Antibody mutations against bacteriophage lambda head decoration protein D

A glutamate set among aspartates in an acidic loop marked this site on bacteriophage lambda head decoration protein D. All structures and binding outcomes here came from computation, and none was measured.

Target: MTEFLAGSNRMNFPQPPQLFAGSLEVTTNRRQVADNLKFQQYEVIAIVADKIVKFDPEGDDGSEVAAGIIANSVDTTTATGVAGQWSGFYTGGDFNHAALVWPAALTTLAQRRAVFATTATIAISSVL

Starting Fv: VH: QVQLVQSGAEVKKPGASVKVSCKASGYTSTKGLIHWVRQAPGQGLEWMGRIKMEFNLIKYAPRLQDRVTMTRDTSTSTVYMELSSLRSEDTAVYYCARSYGIKEYYWGQGTTVTVSS VL: DVVMTQSPLSLPVTLGQPASISCKSSQSLLLDYGNNSLNWFQQRPGQSPRRLIYWASNRASGVPDRFSGSGSGTDFTLKISRVEAEDVGVYYCMQSYDKLYTFGQGTRLEIK

Predicted starting complex, target first:
């Protein structure tokens, strides 16, 4: 544990949004991430051809079906990443929508709740 | 299993509008992407646009974007396609089709729209 | 503006013989995760279209294994290994890259 000494210009680290909004059981799974993609921690994902891909709410190839929330940032691009990586992702829990990374088209709690409306193990909530 | 049932045939005069409905039924009926595709007599398929019912996210084919409007009613799992300023060239069978996940792709029965003086 | 070009536009085939339909895209349809956003549809006379192939090479449910798709990038092929009477109709390729669909002109398959 590292202590920081007091100073007039100490840098404050903003606290990340609280990930969980409640006590619903947290469950996880693992899959290989598709090549040439980057994910931020807590990004909503889809599974296509048995691999993690970007969730695209306007897709028509299976990427429009959200499958969970990636637990860590991942980079499988040739420039800065490593192809063939596996990642954990959440399949259950009650999540604070503000802590997740969403496609740009989905900006409201109502829209974001709709993403997992038929997924009994995932709830999307607001933390006050 | 999802079924798509479209409204009945329409006869219209040039300059009028037509509104065709497409009702999805079955489990997950509000999920997926609903497309509109038309086919003039003896011609190929022309994509008109699509709507993601859940989020009201809509894209139109550029050729038609000034005349086509798509709306939805999530309480009845129904989407509507309205085409305005009708011309004789708009005489066609109008299909809706639903995609959901990679494996689900279903077509409605088609709605014949005839535009004649 | 992705343009899809089919050839031939008319394809008379002897019953029991193979058939091949080409589809060319004005741009690559290869997605970042290795699949092509290319579909094949069949429309029998008087019927709604039905999907035969997705991702360029995957047969949709209920499609006989005599139908196969191949190709990547800009060049795609639909093959019927042994044409049957029920295969009469028009075949369309369709791209779904960027979610703005375009269809090819269609290929009318008929038994000579």
């Amino acid at each position: 544990m590292t202590e920081f000494l007091a100073g007039s210009n100490r840098m404050n680290f903003p606290q990340p949004p609280q990930l969980f909004a409640g006590s619903l059981e947290v469950t996880t799974n693992r899959r290989q991430v598709a090549d040439n993609l980057k994910f931020q921690q807590y990004e909503v994902i889809a599974i296509v051809a048995d691999k993690i891909v970007k969730f695209d709410p306007e897709g028509d190839d299976g990427s429009e079906v959200a499958a969970g929330i990636i637990a860590n940032s991942v980079d499988t691009t040739t420039a800065t990443g490593v192809a063939g990586q596996w990642s954990g992702f959440y399949t259950g829990g009650d999540f604070n929508h503000a802590a997740l990374v969403w496609p740009a088209a989905l900006t409201t709690l109502a829209q974001r709740r709709a993403v997992f409306a038929t997924t009994a193990t995932i709830a999307i909530s607001s933390v006050l | 299993q999802v079924q798509l049932v479209q409204s009945g045939a329409e006869v219209k005069k040039p300059g009028a509008s037509v509104k065709v409905s497409c009702k999805a039924s079955g489990y997950t009926s509000t999920k997926g992407l609903i497309h509109w595709v038309r086919q003039a007599p003896g011609q190929g398929l022309e994509w008109m646009g699509r709507i993601k019912m859940e989020f009201n996210l809509i894209k139109y084919a550029p050729r038609l974007q000034d005349r086509v409007t798509m709306t939805r009613d999530t309480s009845t799992s129904t989407v509507y396609m309205e085409l305005s300023s009708l011309r004789s060239e708009d005489t066609a069978v109008y299909y809706c089709a639903r995609s959901y996940g990679i494996k689900e792709y279903y077509w409605g029965q088609g709605t014949t729209v005839t535009v004649s003086s | 503006d992705v343009v899809m070009t089919q050839s031939p536009l008319s394809l008379p085939v002897t019953l029991g013989q193979p058939a091949s339909i080409s589809c060319k895209s004005s741009q690559s349809l290869l997605l970042d995760y290795g699949n092509n956003s290319l579909n094949w549809f069949q429309q029998r006379p008087g019927q709604s279209p039905r999907r035969l192939i997705y991702w360029a090479s995957n047969r949709a449910s209920g499609v006989p294994d005599r139908f196969s798709g191949s190709g990547s990038g800009t060049d795609f092929t639909l093959k019927i290994s042994r044409v049957e009477a029920e295969d009469v109709g028009v075949y369309y390729c369709m791209q779904s890259y960027d979610k703005l669909y375009t269809f090819g002109q269609g290929t009318r398959l008929e038994i000579k």

Numbering is sequential along each chain, and antibody residues are labelled heavy or light. Initially, heavy Arg50 paired with that glutamate, target Glu58, while heavy Phe55 and light Tyr33 covered largely hydrophobic patches nearby.

The heavy S99Y variant seemed, by prediction, to bind about as strongly as the start. The CDR-H3 serine only grazed target Asp60 and Glu64, whereas tyrosine lay against Asp60 and hydrogen-bonded to its backbone. The added contacts brought no evident benefit, and serine stayed.

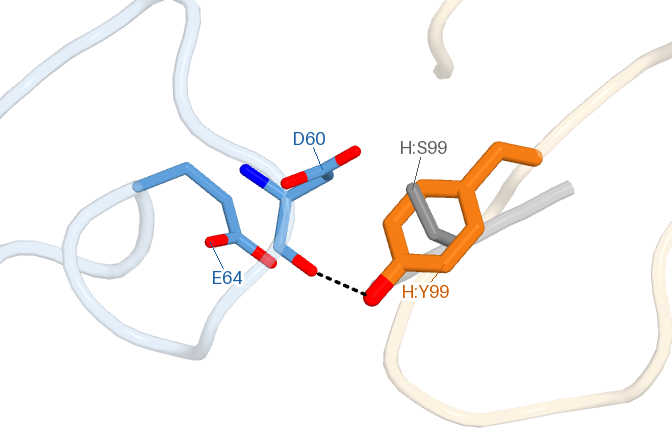
Heavy S99Y beside target Asp60 and Glu64, with the old side chain gray, the new one orange and target residues blue. Each close-up shows one of several predicted models, with close polar atoms joined by dashes; the text goes by what most predictions agree on, which may be fewer bonds.

With heavy Y100P/light D32S, predicted engagement was enhanced, making this the running best. Proline gave up tyrosine's packing against target Val65, and heavy Gly101 lost its backbone hydrogen bond to target Glu64. In CDR-L1, serine removed a negative charge near target Asp35, which may have eased repulsion, though this variant could not separate the two effects.

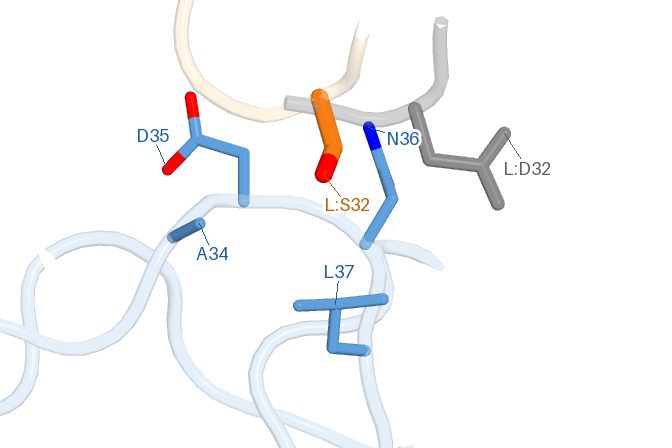
Light D32S near target Ala34, Asp35, Asn36 and Leu37.

As I read the prediction, heavy K59N was a large loss for binding. Both residues merely brushed target Glu58 from CDR-H2, but packing disappeared between heavy Leu33 and Glu58, and between heavy Phe55 and target Gln111. Lysine, which was retained, probably offered useful positive charge even without close contact.

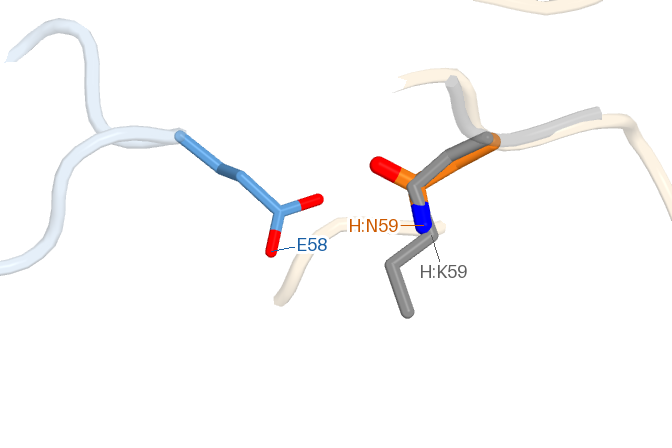
Heavy K59N beside target Glu58.

The light Y33H variant appeared in the model to bind about as strongly as the running best. Histidine, also a polar aromatic, preserved the packing against target Val48 and Val53 and the hydrogen bond to Asp61. Tyrosine stayed.

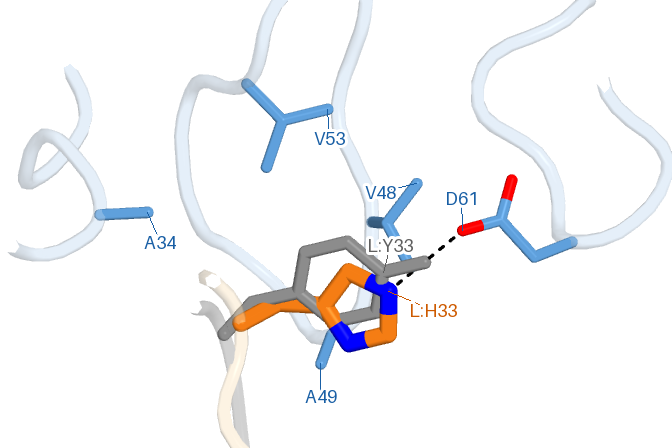
Light Y33H with target Val48, Val53 and Asp61.

When the binder took on heavy K31T, its computed engagement was preserved. The CDR-H1 lysine had scarcely reached target Thr118, and threonine made no lasting contact, suggesting a peripheral position. The mutation was not kept.

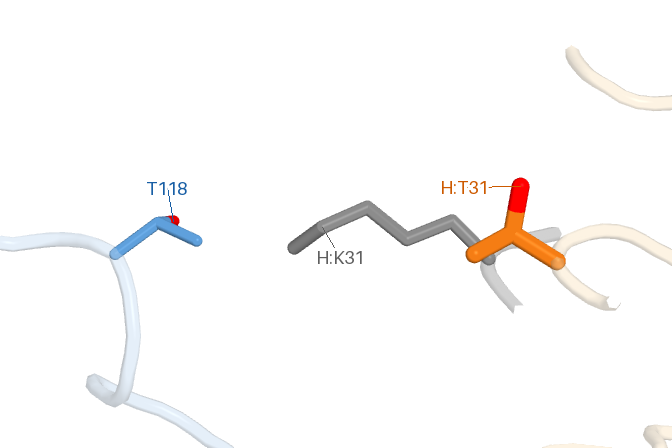
Heavy K31T near target Thr118.

Heavy L57Y was, to my eye, a predicted loss for binding and was dropped. Leucine in CDR-H2 rested against target Pro57, Glu58 and Ala105. Tyrosine lost Ala105, and neighbouring heavy Phe55 came off target Pro57 and Leu106, so the larger ring may have disturbed a snug fit.

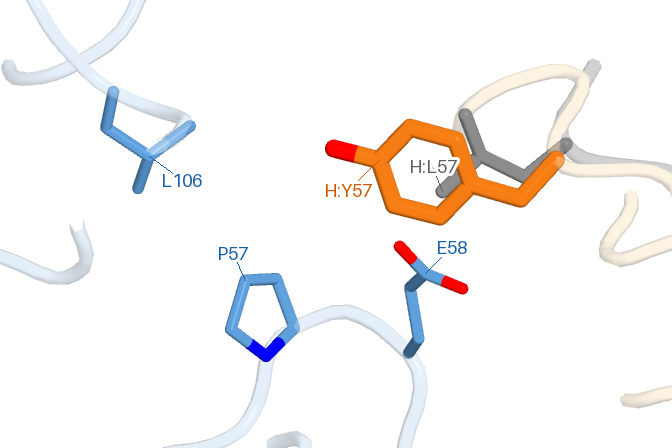
Heavy L57Y with target Pro57, Glu58 and Leu106, the old binder superimposed on the new pose.

The light L31D/Y101R variant was predicted to bind less strongly than the running best and was set aside. Arginine in CDR-L3 turned a marginal contact with target Asp60 into a salt bridge. However, the new CDR-L1 aspartate sat near target Asp61, which lost its hydrogen bond to light Tyr33. Repulsion plausibly outweighed the new bridge.

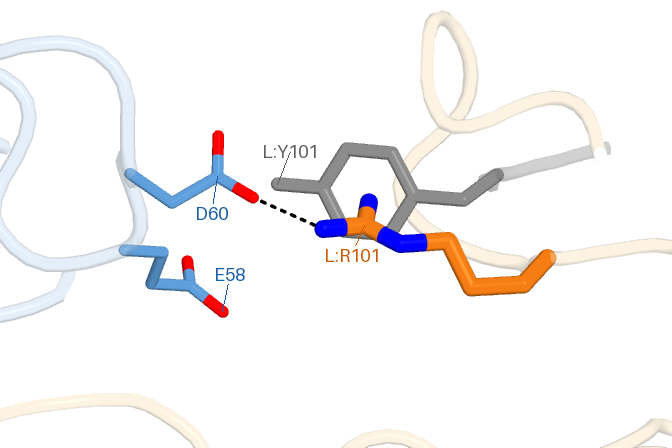
Light Y101R beside target Glu58 and Asp60.

With heavy S99D/light S96D, expected engagement was severely impaired, and both serines stayed. They had sat at the edge of target Asp60, one in CDR-H3 and one in CDR-L3. The variant could not be placed reliably on the target, so its contacts were unknown, but two added carboxylates beside an aspartate would probably repel it.

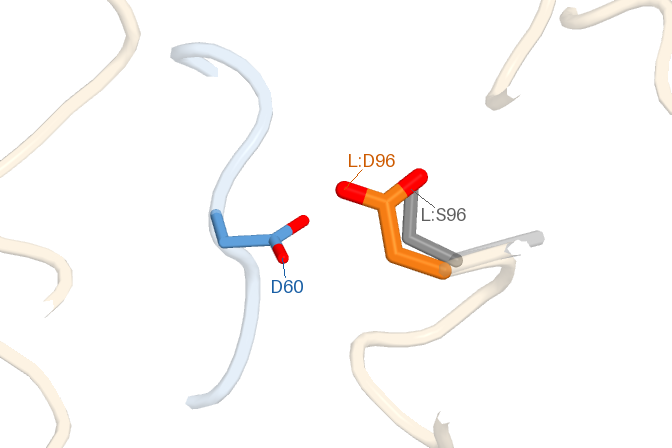
Light S96D near target Asp60, the variant superimposed on the earlier design's pose.

The way I saw it, light K99H/Y101R was a modelled gain for binding, and both mutations were carried forward. Histidine traded lysine's salt bridge to target Asp56 for a hydrogen bond, plus packing against Asp56 and Glu58. Arginine again bridged to target Asp60. Heavy Lys59 also gained a salt bridge to target Glu58, and heavy Ser99 a hydrogen bond to Asp60. Fuller pairing of the acidic loop probably helped, though neither mutation was tested alone.

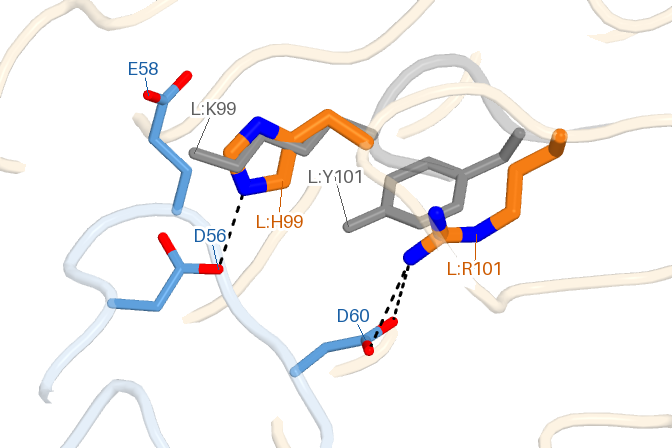
Light K99H/Y101R with target Asp56, Glu58 and Asp60.

The heavy G101M variant seemed, by computation, to bind less strongly than the running best, so glycine remained. Either residue only skimmed target Asp60 and Glu64 from CDR-H3, although heavy Ser99 stopped packing against Asp60 in the variant. The contacts did little to explain this loss.

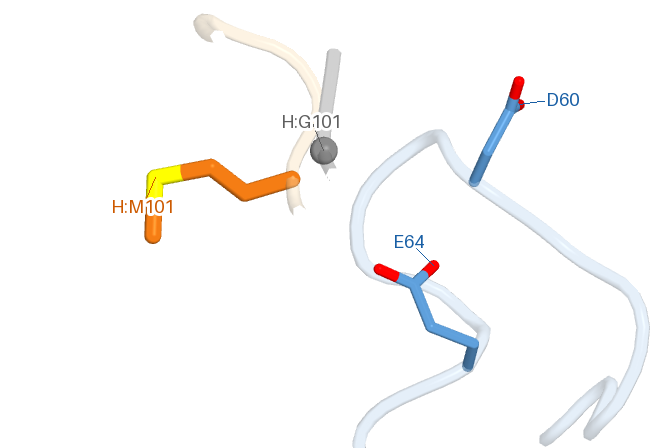
Heavy G101M near target Asp60 and Glu64.

When the binder took on heavy P100Y, predicted engagement was enhanced, giving a new running best. Proline had hardly met target Glu64, while the restored tyrosine lay against Glu64 and Val65, and the backbone of heavy Gly101 hydrogen-bonded to target Asp60 and Glu64. This suggested that the earlier gain from heavy Y100P/light D32S had come from the serine, although the background had since changed.

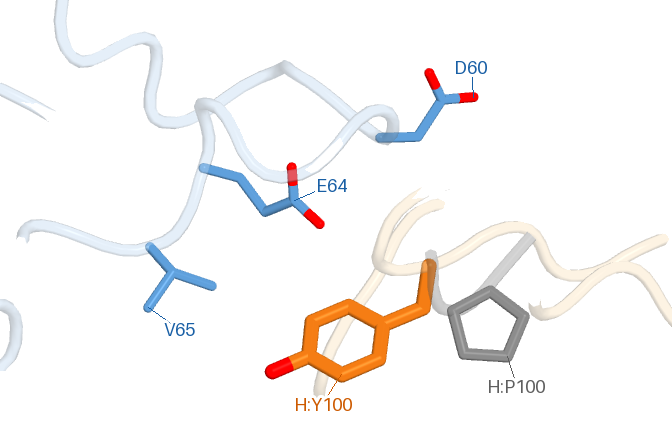
Heavy P100Y with target Asp60, Glu64 and Val65.

I read heavy G101H as a predicted non-event for binding, and it was not kept. Histidine preserved glycine's backbone hydrogen bonds to target Asp60 and Glu64 and added packing against Gly62 and Val65. A large side chain could evidently fit here, so size alone was unlikely to explain the methionine result, obtained with proline next door.

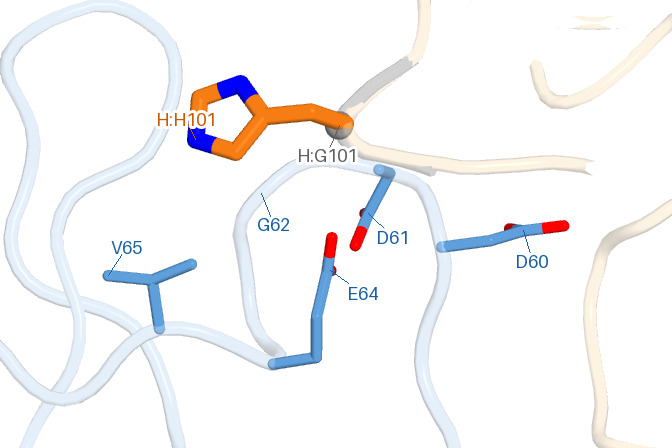
Heavy G101H with target Asp60, Gly62, Glu64 and Val65.

The heavy L57E/K59R variant appeared in the model to bind far less strongly than the running best and was discarded. Leucine's packing against target Pro57, Glu58 and Ala105 vanished, as did lysine's salt bridge to Glu58. The antibody adopted a different pose, with neither new residue holding a contact. I suspected repulsion between the new glutamate and target Glu58, but arginine may have contributed.

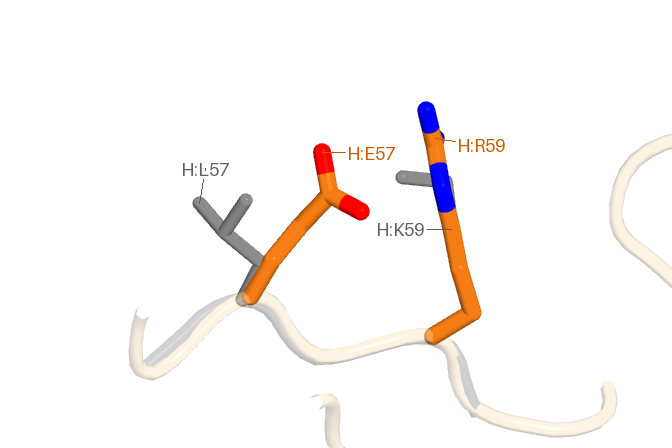
Heavy L57E/K59R, the old binder superimposed on the new pose, with no target residue near enough to draw.

With light S32K/Y33F, computed engagement was impaired, and the pair was dropped. Lysine lay against target Asn36 and Leu37 but lacked the backbone hydrogen bond that serine had made to Asp35. Phenylalanine kept target Val48 and Ala49, lost Lys51 and Val53 and, having no hydroxyl, could not hydrogen-bond to Asp61. The tolerated histidine had kept that bond, hinting that it mattered, though either mutation could have been responsible.

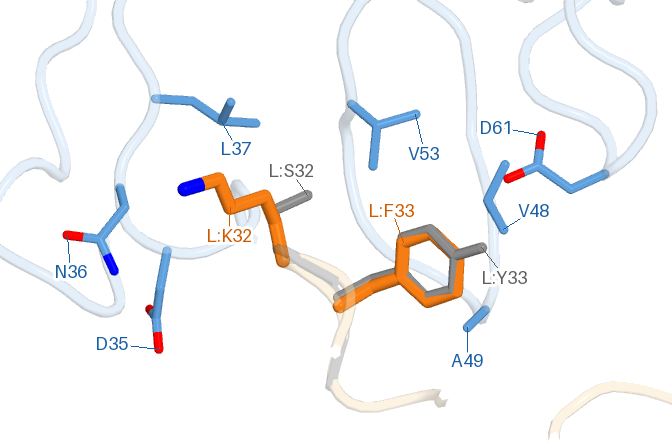
Light S32K/Y33F with target Asp35, Leu37, Val48, Val53 and Asp61.

Heavy S99R/light Y33N struck me as a large predicted loss for binding, and neither mutation was kept. Serine had hydrogen-bonded to target Asp60, while tyrosine had covered the patch around target Val48 and bonded to Asp61. No dependable pose emerged, so crowding by arginine and loss of the aromatic ring were only possible explanations.

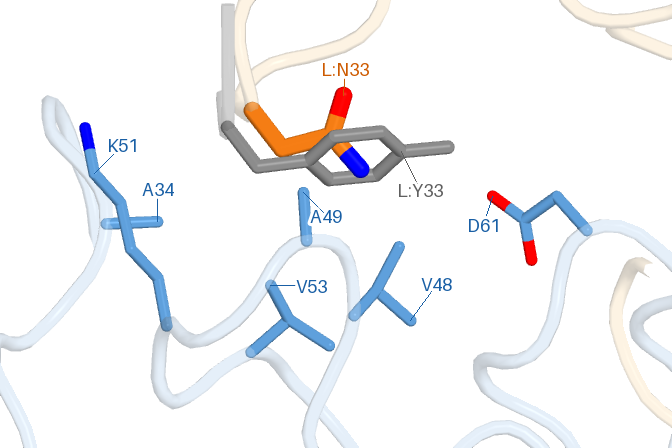
Light Y33N with target Val48, Ala49, Lys51, Val53 and Asp61.

The heavy L33D/R50Y variant was predicted to bind far less strongly than the running best and was rejected. Leucine in CDR-H1 had rested against target Glu58 and Asp60, whereas aspartate held no stable contact. In CDR-H2, tyrosine replaced arginine's salt bridge to Glu58 with a hydrogen bond, and heavy Ser99 also let go of target Asp60. Adding an acid while removing a base probably made this surface a poor match for the loop.

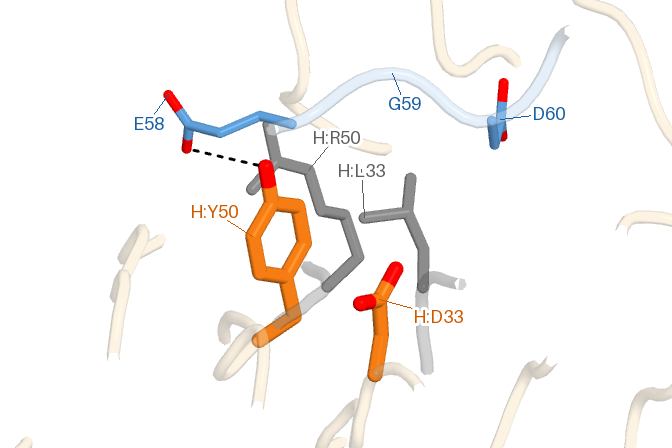
Heavy L33D/R50Y with target Glu58, Gly59 and Asp60.

The overall best was the variant that restored heavy Tyr100. It differed from the start only by light D32S/K99H/Y101R and was predicted to bind far better, with a confidently modelled interface.

Final Fv: VH: QVQLVQSGAEVKKPGASVKVSCKASGYTSTKGLIHWVRQAPGQGLEWMGRIKMEFNLIKYAPRLQDRVTMTRDTSTSTVYMELSSLRSEDTAVYYCARSYGIKEYYWGQGTTVTVSS VL: DVVMTQSPLSLPVTLGQPASISCKSSQSLLLSYGNNSLNWFQQRPGQSPRRLIYWASNRASGVPDRFSGSGSGTDFTLKISRVEAEDVGVYYCMQSYDHLRTFGQGTRLEIK

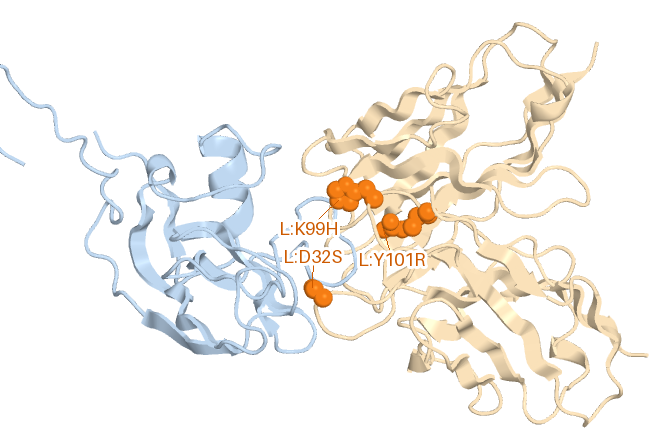
The whole final complex, with the target pale blue, the binder pale orange and side chains that differ from the start as orange spheres.

The predictions favored a binder that surrounded the target's acidic loop with positive charges and hydrogen-bond partners: heavy Arg50 and Lys59 for target Glu58, light Arg101 and small, polar heavy Ser99 for target Asp60, and light His99 for target Asp56. They also favored hydrophobic packing from heavy Leu33 against that loop, from heavy Phe55 and Leu57 around target Pro57, and from heavy Tyr100 against target Val65. Light position 33 appeared to need an aromatic ring that could cover target Val48 and Val53 while hydrogen-bonding to Asp61, with a neutral serine beside it at light 32. The models argued against a bulky ring at heavy 57, methionine at heavy 101 and loss of the positive charges near target Glu58. Above all, they disfavored new acids facing this loop, since every variant that added one fared worse, albeit always with a second mutation alongside.